Student: The target is ribonuclease VapC: MSVRNVVLDSSAWIEYILDGPNAGEYAKALQAPAERIIVPTVCIFEVYRSIERIVSVKEALAVTMSMQTFTVDILSEGRAREAAMISRTHALSTADAVIYATALAHNADLLTQDADFMKLPSVRYFKRSR

The starting antibody Fv, numbered sequentially along each chain, is: VH: QVQLVESGGGLVKPGGSLRLSCAASGFPLIFESMSWVRQAPGKGLEWVGRIKSLVKGSTTDYAAPVKGRFTFSRDDSKNTLYLQMSSLKTEDTALYYCTTEARGGSRDSLAFLYWGQGTLVTVSS VL: DIQMTQSPSSLSASVGDRVTITCRASQSISNYLNWYQQKPGKAPKFLIYAASNLQGGVPSRFRGSGSGTDFTLTISSLQPEDFATYYCQQGYSLPVTFGQGTKVEIK

Computed backbone of the complex, before any changes:
């Protein structure tokens, strides 16, 4: 079995952190070695903002610092241009295009519950429970 | 590679105290709710209690036989879970495992995915 | 508290045999029933969750079934590495409780 890199989109991270219905699927993926789990900096932004709103600033800082123990991918100039092309090609939002571009750059599966990614290559889609 | 390593077990007299540690590696402990399960020599498995993840408030639940005598805590910066035991009794003699609570599925459903090797506590005169 | 009763307490079987272990809860636990395998000197290994779902890496010869109060673990063709004690565990309510275990010995 070939071991691929893994990217979780922001909603997958939040589901995992808050132990939502799909958390078990994301927990399985996060059993990979830490160097194979790729964290786009835009996911750190979106997770921080969401946990800050739902829980507190203290918890938002703590959980996003722990996300940094994996492999962080910064939004470089090159990645930004790749994401722009991806956004146009696949009709993705800015954040989604950055995340997908990061997954492609790292030869990673993108794990998500966002239907916007469902038909794209290298995506593992998990249907959201209400 | 996910690993849980318990330590701190040993021989102690009734009424004594011990502190067990559970060192986690291969995953950030901060995201996980954790349980302790014990097994008396030659006997079955007995749940001791749990400590929830940080975002769930790190709240605890204890089995009746240990409530008031055992205290769970976590130090997420050191990736380590602690079990403080006091007023120990001979019936507390067991191999003590830390274990991760499995994720997903039904809310409040408890299952135990990863287990350490256990640390032996012997309470004897 | 929900009591979990396993049957039998022990059994001996030959390689290739079909082995059945039952677990009964003192009240309905829906499908919140898990199975563990424990080999001598080792920690328990998570085998089956939600009564019937195999944990990843578990051989397909293991099968779980049941709901409510009556649950079954079946090993369709016993292998030498299946020598172990098997535990059921309810995850329905606190306190979490385990069955007393079923020791499977290979003749």
């Amino acid at each position: 079995m070939s071991v691929r890199n893994v990217v979780l989109d922001s909603s997958a991270w939040i589901e995992y952190i808050l132990d939502g219905p799909n958390a078990g699927e994301y927990a399985k993926a996060l059993q990979a070695p830490a160097e194979r789990i790729i964290v786009p900096t835009v996911c750190i932004f979106e997770v921080y903002r969401s946990i800050e709103r739902i829980v507190s600033v203290k918890e938002a800082l703590a959980v996003t610092m722990s996300m940094q123990t994996f492999t962080v991918d910064i939004l470089s100039e090159g990645r930004a241009r790749e994401a722009a092309m991806i956004s146009r090609t696949h009709a993705l939002s800015t954040a989604d295009a950055v995340i997908y571009a990061t997954a492609l750059a790292h030869n990673a599966d993108l794990l998500t519950q966002d239907a916007d990614f469902m038909k794209l290559p290298s995506v593992r889609y998990f249907k959201r429970s209400r | 590679q996910v690993q849980l390593v318990e330590s701190g077990g040993g021989l102690v007299k009734p009424g004594g105290s011990l502190r067990l540690s559970c060192a986690a590696s291969g995953f950030p402990l901060i995201f996980e709710s954790m349980s302790w399960v014990r097994q008396a020599p030659g006997k079955g498995l007995e749940w001791v209690g749990r400590i929830k993840s940080l975002v769930k408030g790190s709240t605890t639940d204890y089995a009746a036989p240990v409530k008031g005598r055992f205290t769970f805590s976590r130090d997420d910066s050191k990736n380590t879970l602690y079990l403080q035991m006091s007023s120990l009794k001979t019936e507390d003699t067991a191999l003590y495992y830390c274990t991760t609570e499995a994720r997903g599925g039904s809310r409040d459903s408890l299952a135990f995915l990863y287990w350490g090797q256990g640390t032996l506590v012997t309470v004897s005169s | 508290d929900i009591q979990m009763t396993q049957s039998p307490s022990s059994l001996s079987a030959s390689v290739g045999d079909r082995v059945t272990i039952t677990c009964r809860a003192s009240q309905s636990i829906s499908n919140y029933l898990n199975w563990y395998q424990q080999k001598p000197g080792k920690a328990p290994k998570f085998l089956i969750y939600a009564a019937s779902n195999l944990q990843g890496g578990v051989p397909s010869r293991f099968r779980g079934s049941g709901s409510g109060t009556d649950f079954t673990l079946t090993i369709s063709s016993l292998q030498p590495e299946d020598f172990a004690t098997y535990y059921c565990q309810q995850g329905y309510s606190l306190p979490v409780t385990f069955g007393q275990g079923t020791k499977v010995e290979i003749k």

All structures and binding effects here are computational predictions, not experimental measurements.

The first step is heavy-chain E32G/Y114E. Glu32 hydrogen-bonds to target Tyr16, while Tyr114 hydrogen-bonds to and rests against target Gln31. What happens?

Tutor: Predicted affinity is about unchanged, so the starting design remains the incumbent. Both hydrogen bonds disappear, but heavy-chain Pro28 reaches target Ser66 and the heavy-chain Gly104 backbone bonds to target Asp19, which may compensate.

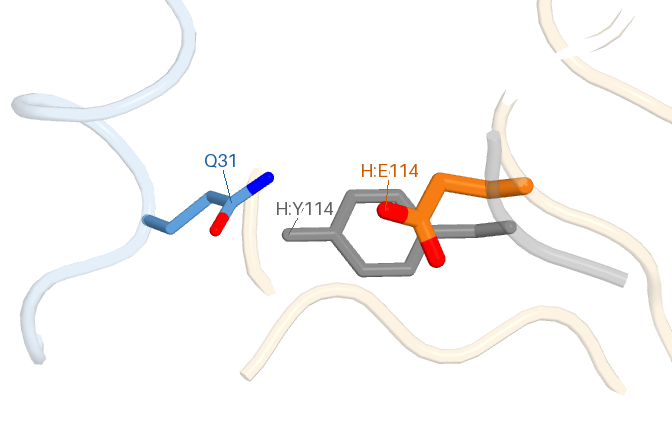
Heavy-chain Y114E beside target Gln31, with the old side chain gray, the new one orange and the target blue. Here and below, any dashes link polar atoms that lie close in one sampled model; the discussion ignores those that don't recur across predictions.

Student: Heavy-chain Phe31 nestles among target Trp13, Tyr16, Ile17, Val63 and Ser66. What does F31L do?

Tutor: It scores below the incumbent and is dropped. No reliable pose emerges, but leucine may fill this largely hydrophobic patch less well than a flat ring.

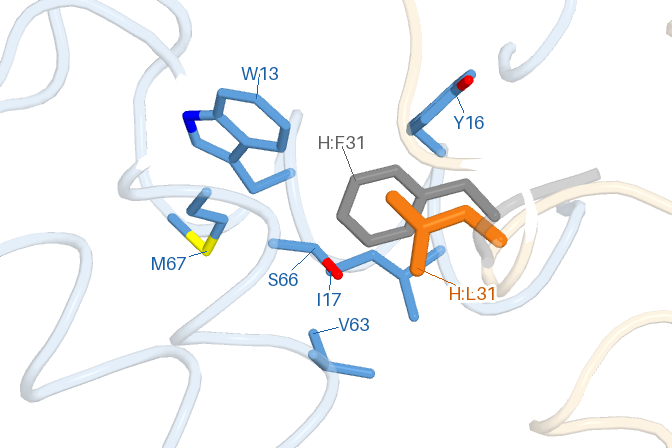
Heavy-chain F31L among target Trp13, Tyr16, Ile17, Val63 and Ser66.

Student: And heavy-chain E32H/L54V? Glu32 bonds to target Tyr16, and Leu54 lies against target Glu59.

Tutor: Predicted affinity rises, making this the incumbent. His32 and Val54 keep those contacts, heavy-chain Gly104 gains a backbone hydrogen bond to target Asp19, and heavy-chain Phe31 loses target Trp13. Histidine may supply the Tyr16 bond without the cost of burying a charge, though either mutation could be responsible.

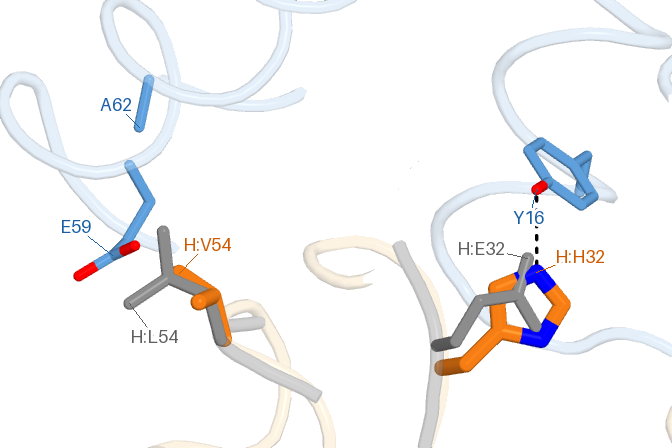
Heavy-chain E32H/L54V with target Tyr16, Glu59 and Ala62.

Student: Next is heavy-chain G57K/R103P. Gly57 has no stable contact. Arg103 forms a salt bridge with target Asp19, bonds to the target Tyr16 backbone, and touches both residues and target Ala23.

Tutor: The pair is computed to be favorable and is carried forward. Lys57 lies along target Glu59 and forms a salt bridge, while Pro103 sits against target Ala23 and Gly24. The new charge pair, a stiffer loop, or both may outweigh arginine's lost bonds.

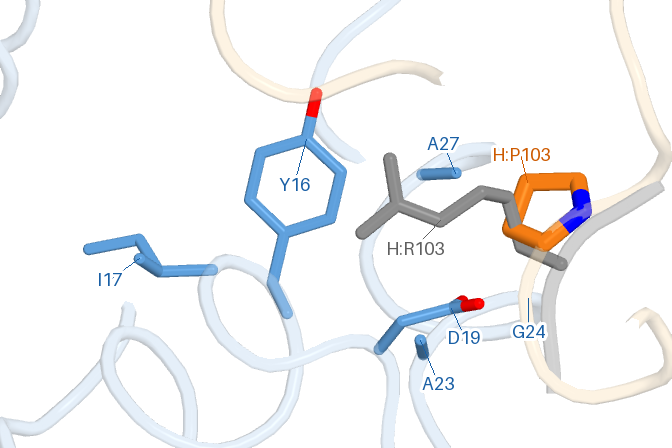
Heavy-chain R103P near target Tyr16, Asp19, Ala23 and Gly24.

Student: Heavy-chain Pro28 touches target Phe70. How does P28L fare?

Tutor: It scores above the incumbent and replaces it. Leu28 contacts both Ser66 and Phe70 of the target, so the longer nonpolar side chain probably covers this surface more fully.

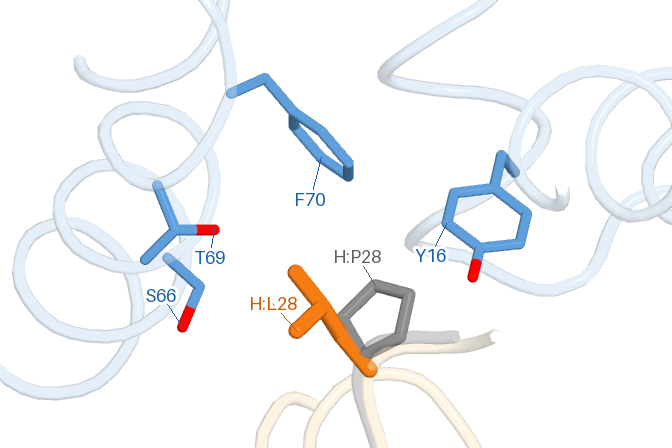
Heavy-chain P28L near target Ser66 and Phe70.

Student: What about heavy-chain S58Y/L110I, where neither original residue steadily touches the target?

Tutor: The predicted effect is neutral, and the incumbent stays. Neither replacement makes a lasting contact either, which likely explains it.

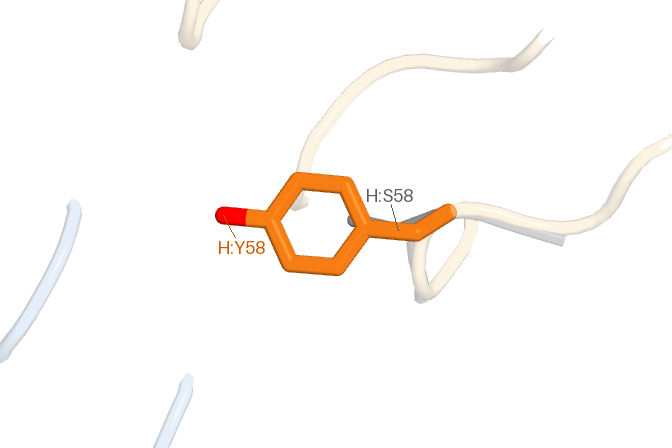
Heavy-chain S58Y, with no target residue close enough to draw.

Student: Now heavy-chain F31W/Y114F. Phe31 contacts target Tyr16, Ile17, Val63 and Ser66, and Tyr114 bonds to target Gln31.

Tutor: Predicted affinity falls sharply, so neither is kept. The pose is too uncertain to read. Tryptophan may be too bulky, and Phe114 lacks the bonding hydroxyl, but this step cannot separate the two.

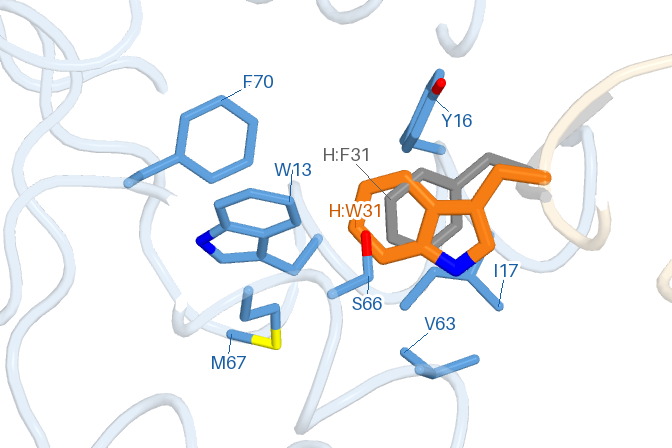
Heavy-chain F31W among target Tyr16, Ile17, Val63 and Ser66.

Student: Heavy-chain Leu28 covers target Ser66 and Phe70, and the heavy-chain Gly104 backbone bonds to target Asp19. What comes of L28D/G104F?

Tutor: It is computed to be strongly unfavorable and is discarded. With no dependable pose, the reasons are guesses: aspartate puts a charge beside a nonpolar ring, and phenylalanine could crowd the loop where its backbone approaches the target.

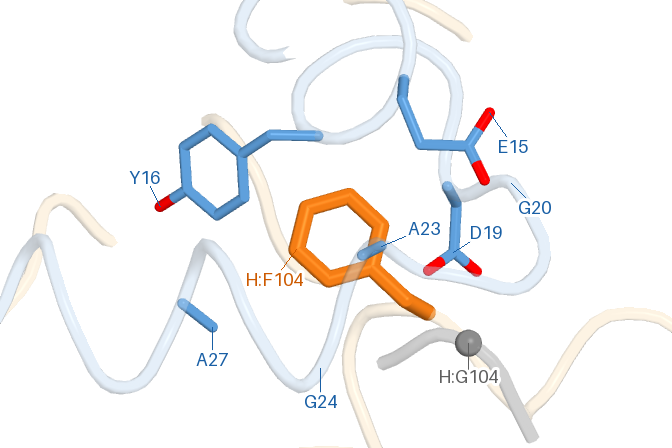
Heavy-chain G104F, laid onto the incumbent's pose, near target Tyr16, Asp19 and Gly20.

Student: And heavy-chain V54S/P103M? Val54 grazes target Glu59, Ala62 and Val63, while Pro103 rests on target Ala23 and Gly24.

Tutor: It scores far below the incumbent, which stays. The binder shifts: Met103 meets target Tyr16 instead, Ser54 only brushes target Glu59, and heavy-chain Lys57 loses its packing there. Losing proline's rigidity or valine's nonpolar surface may unsettle the fit.

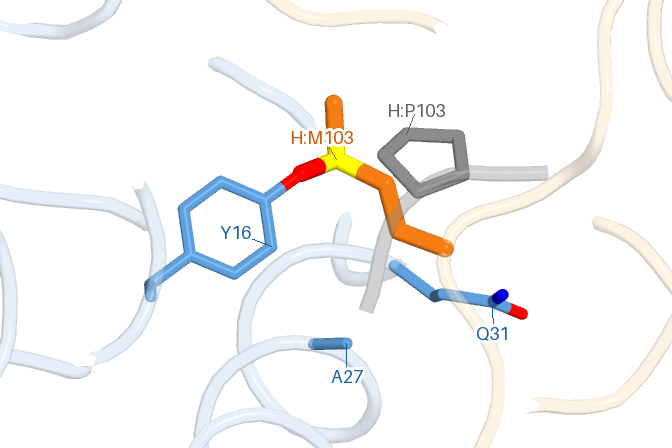
Heavy-chain P103M near target Tyr16, Ala27 and Gln31, with the incumbent laid onto the variant's pose.

Student: Heavy-chain Leu113 has no consistent target contact. What does L113E do?

Tutor: The predicted effect is strongly negative, so leucine stays. No trustworthy pose results, and target contacts don't explain the loss. The charge might disturb the antibody's own loop packing.

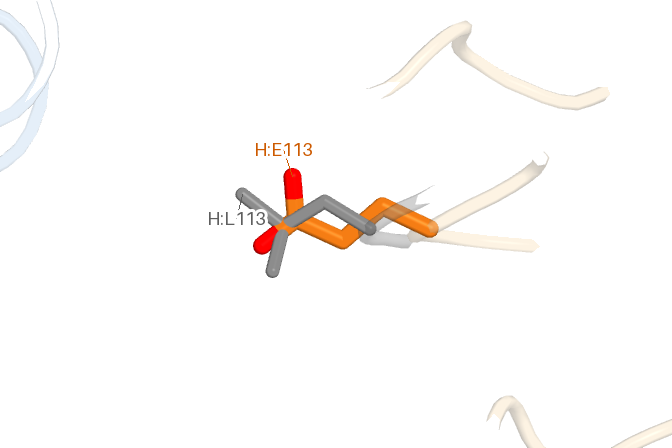
Heavy-chain L113E, with no target residue within drawing range.

Student: How about heavy-chain F31I/Y114F? Phe31 occupies the patch around target Ile17 and Val63, and Tyr114 bonds to target Gln31.

Tutor: Predicted affinity falls steeply, and the pair is rejected. The binder cannot be placed with confidence. Branched isoleucine may be a poor substitute for a flat ring, although Y114F again complicates the reading.

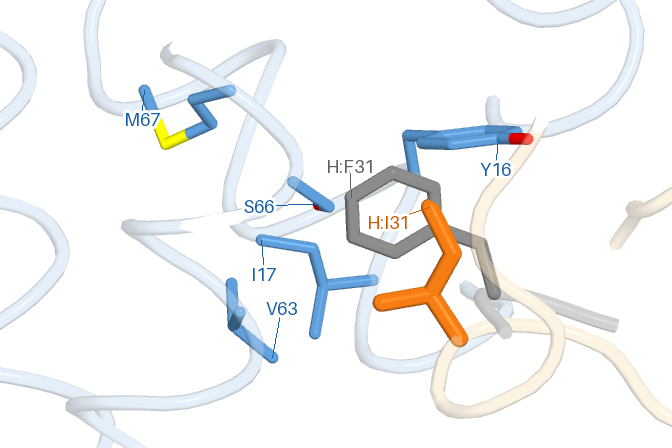
Heavy-chain F31I among target Tyr16, Ile17, Val63 and Ser66.

Student: Then heavy-chain V54L/S106G. Val54 lightly touches target Glu59, Ala62 and Val63, and Ser106 has no steady partner.

Tutor: This is computed to be unfavorable and is not kept. Leu54 presses against target Glu59, heavy-chain Lys57 regains a salt bridge there, and Gly106 skims target Asp19. These added contacts don't explain the decline; perhaps glycine makes the loop too flexible.

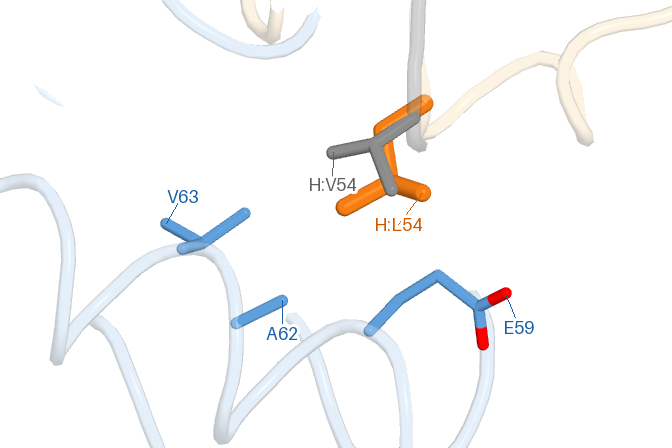
Heavy-chain V54L beside target Glu59, Ala62 and Val63.

Student: What about heavy-chain Y114F alone, given tyrosine's hydrogen bond to target Gln31?

Tutor: It scores level with the incumbent, so tyrosine stays. Phe114 leans on Gln31 without the bond, suggesting the hydroxyl is dispensable. That points to heavy-chain F31W and F31I as the likely causes of the large losses in their pairs.

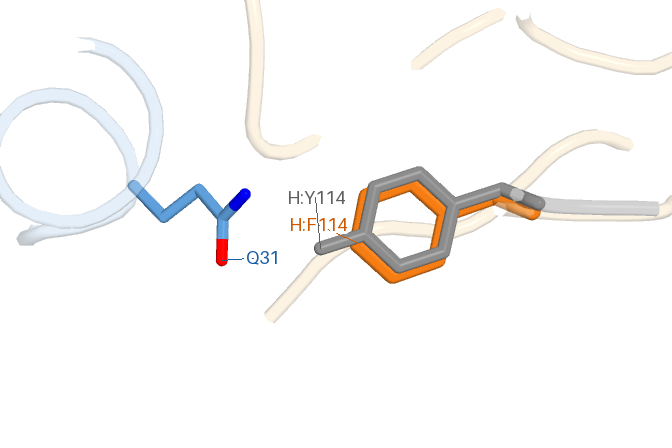
Heavy-chain Y114F beside target Gln31.

Student: Heavy-chain Val55 sits against target Ile17 and Leu18, and heavy-chain Lys57 against target Glu59. How does V55L/K57M do?

Tutor: Its predicted effect is large and negative, and the incumbent holds. No convincing pose is available. Leucine may overfill valine's space, or neutral methionine may forfeit the attraction to Glu59.

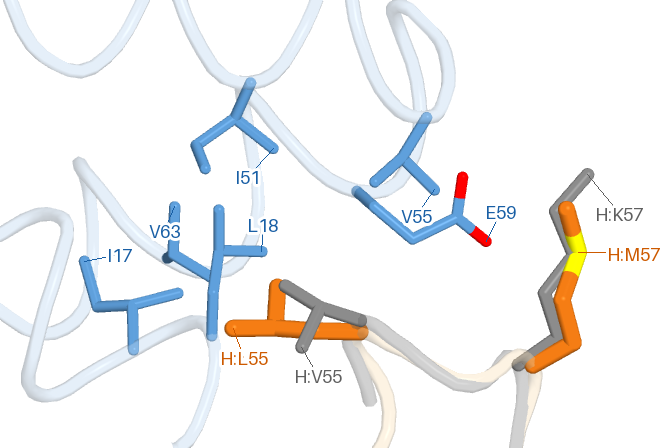
Heavy-chain V55L/K57M, laid onto the incumbent's pose, near target Ile17, Leu18 and Glu59.

Student: And heavy-chain L28P/K56Y? Leu28 touches target Ser66 and Phe70, while Lys56 has no stable contact in the incumbent.

Tutor: Predicted affinity hardly moves, and neither is adopted. Pro28 keeps only Phe70, while Tyr56 lies against target Leu18 and hydrogen-bonds to its backbone. Since leucine scores above proline at position 28, Tyr56 may be offsetting that reversal.

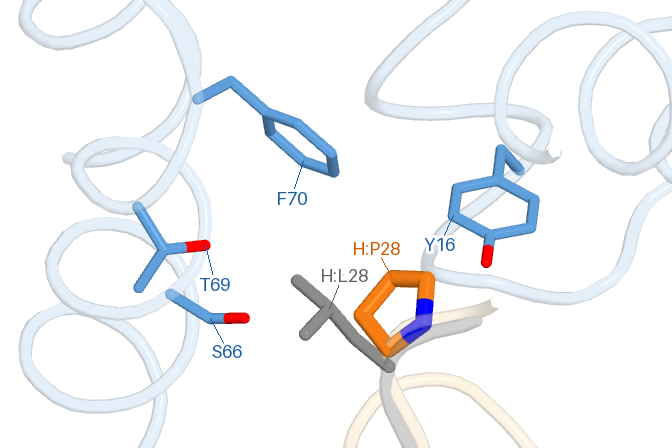
Heavy-chain L28P near target Ser66 and Phe70.

Student: Heavy-chain Ile30 rests on target Ala62. What happens with I30H?

Tutor: It scores far below the incumbent and is dropped. Its pose is uncertain, but a polar ring probably suits alanine's small nonpolar surface less well than isoleucine does.

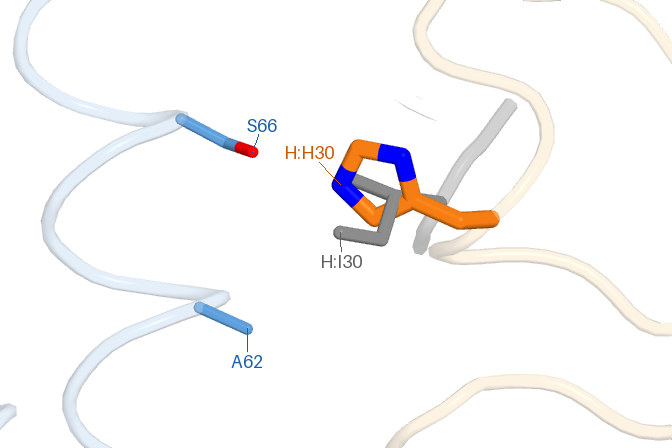
Heavy-chain I30H, laid onto the incumbent's pose, near target Ala62 and Ser66.

Student: Which design is best overall?

Tutor: The one carrying heavy-chain P28L/E32H/L54V/G57K/R103P, with the light-chain sequence unchanged: VH: QVQLVESGGGLVKPGGSLRLSCAASGFLLIFHSMSWVRQAPGKGLEWVGRIKSVVKKSTTDYAAPVKGRFTFSRDDSKNTLYLQMSSLKTEDTALYYCTTEAPGGSRDSLAFLYWGQGTLVTVSS VL: DIQMTQSPSSLSASVGDRVTITCRASQSISNYLNWYQQKPGKAPKFLIYAASNLQGGVPSRFRGSGSGTDFTLTISSLQPEDFATYYCQQGYSLPVTFGQGTKVEIK

Its predicted affinity is far above that of the start, and its modelled interface is moderately confident.

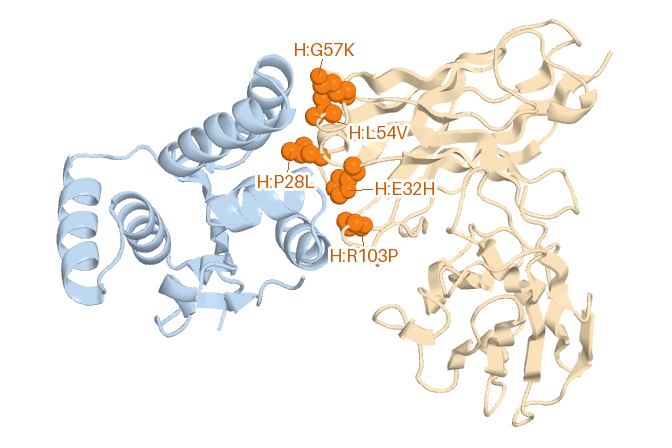
The final complex, with the target pale blue, the binder pale orange and side chains that differ from the start as orange spheres.

Student: So what does this target want from a binder?

Tutor: The predictions favor a closely fitted, largely nonpolar heavy-chain surface. The clearest preference is for Phe31 against target Tyr16, Ile17, Val63 and Ser66. Beside it, they favor heavy-chain Leu28 on target Ser66 and Phe70, and heavy-chain Ile30 on target Ala62.

Other heavy-chain preferences rest on paired mutations and are less certain: His32 bonding to target Tyr16, compact valines at 54 and 55, the latter on target Ile17 and Leu18, positive Lys57 by target Glu59, Pro103 on target Ala23 and Gly24, and Gly104 offering its backbone to target Asp19. Heavy-chain position 114 accepts tyrosine or phenylalanine.

On the heavy chain, the predictions argue against resizing Phe31, putting polar or charged groups on the nonpolar contacts, and making Leu113 acidic, even though it has no steady contact with the target.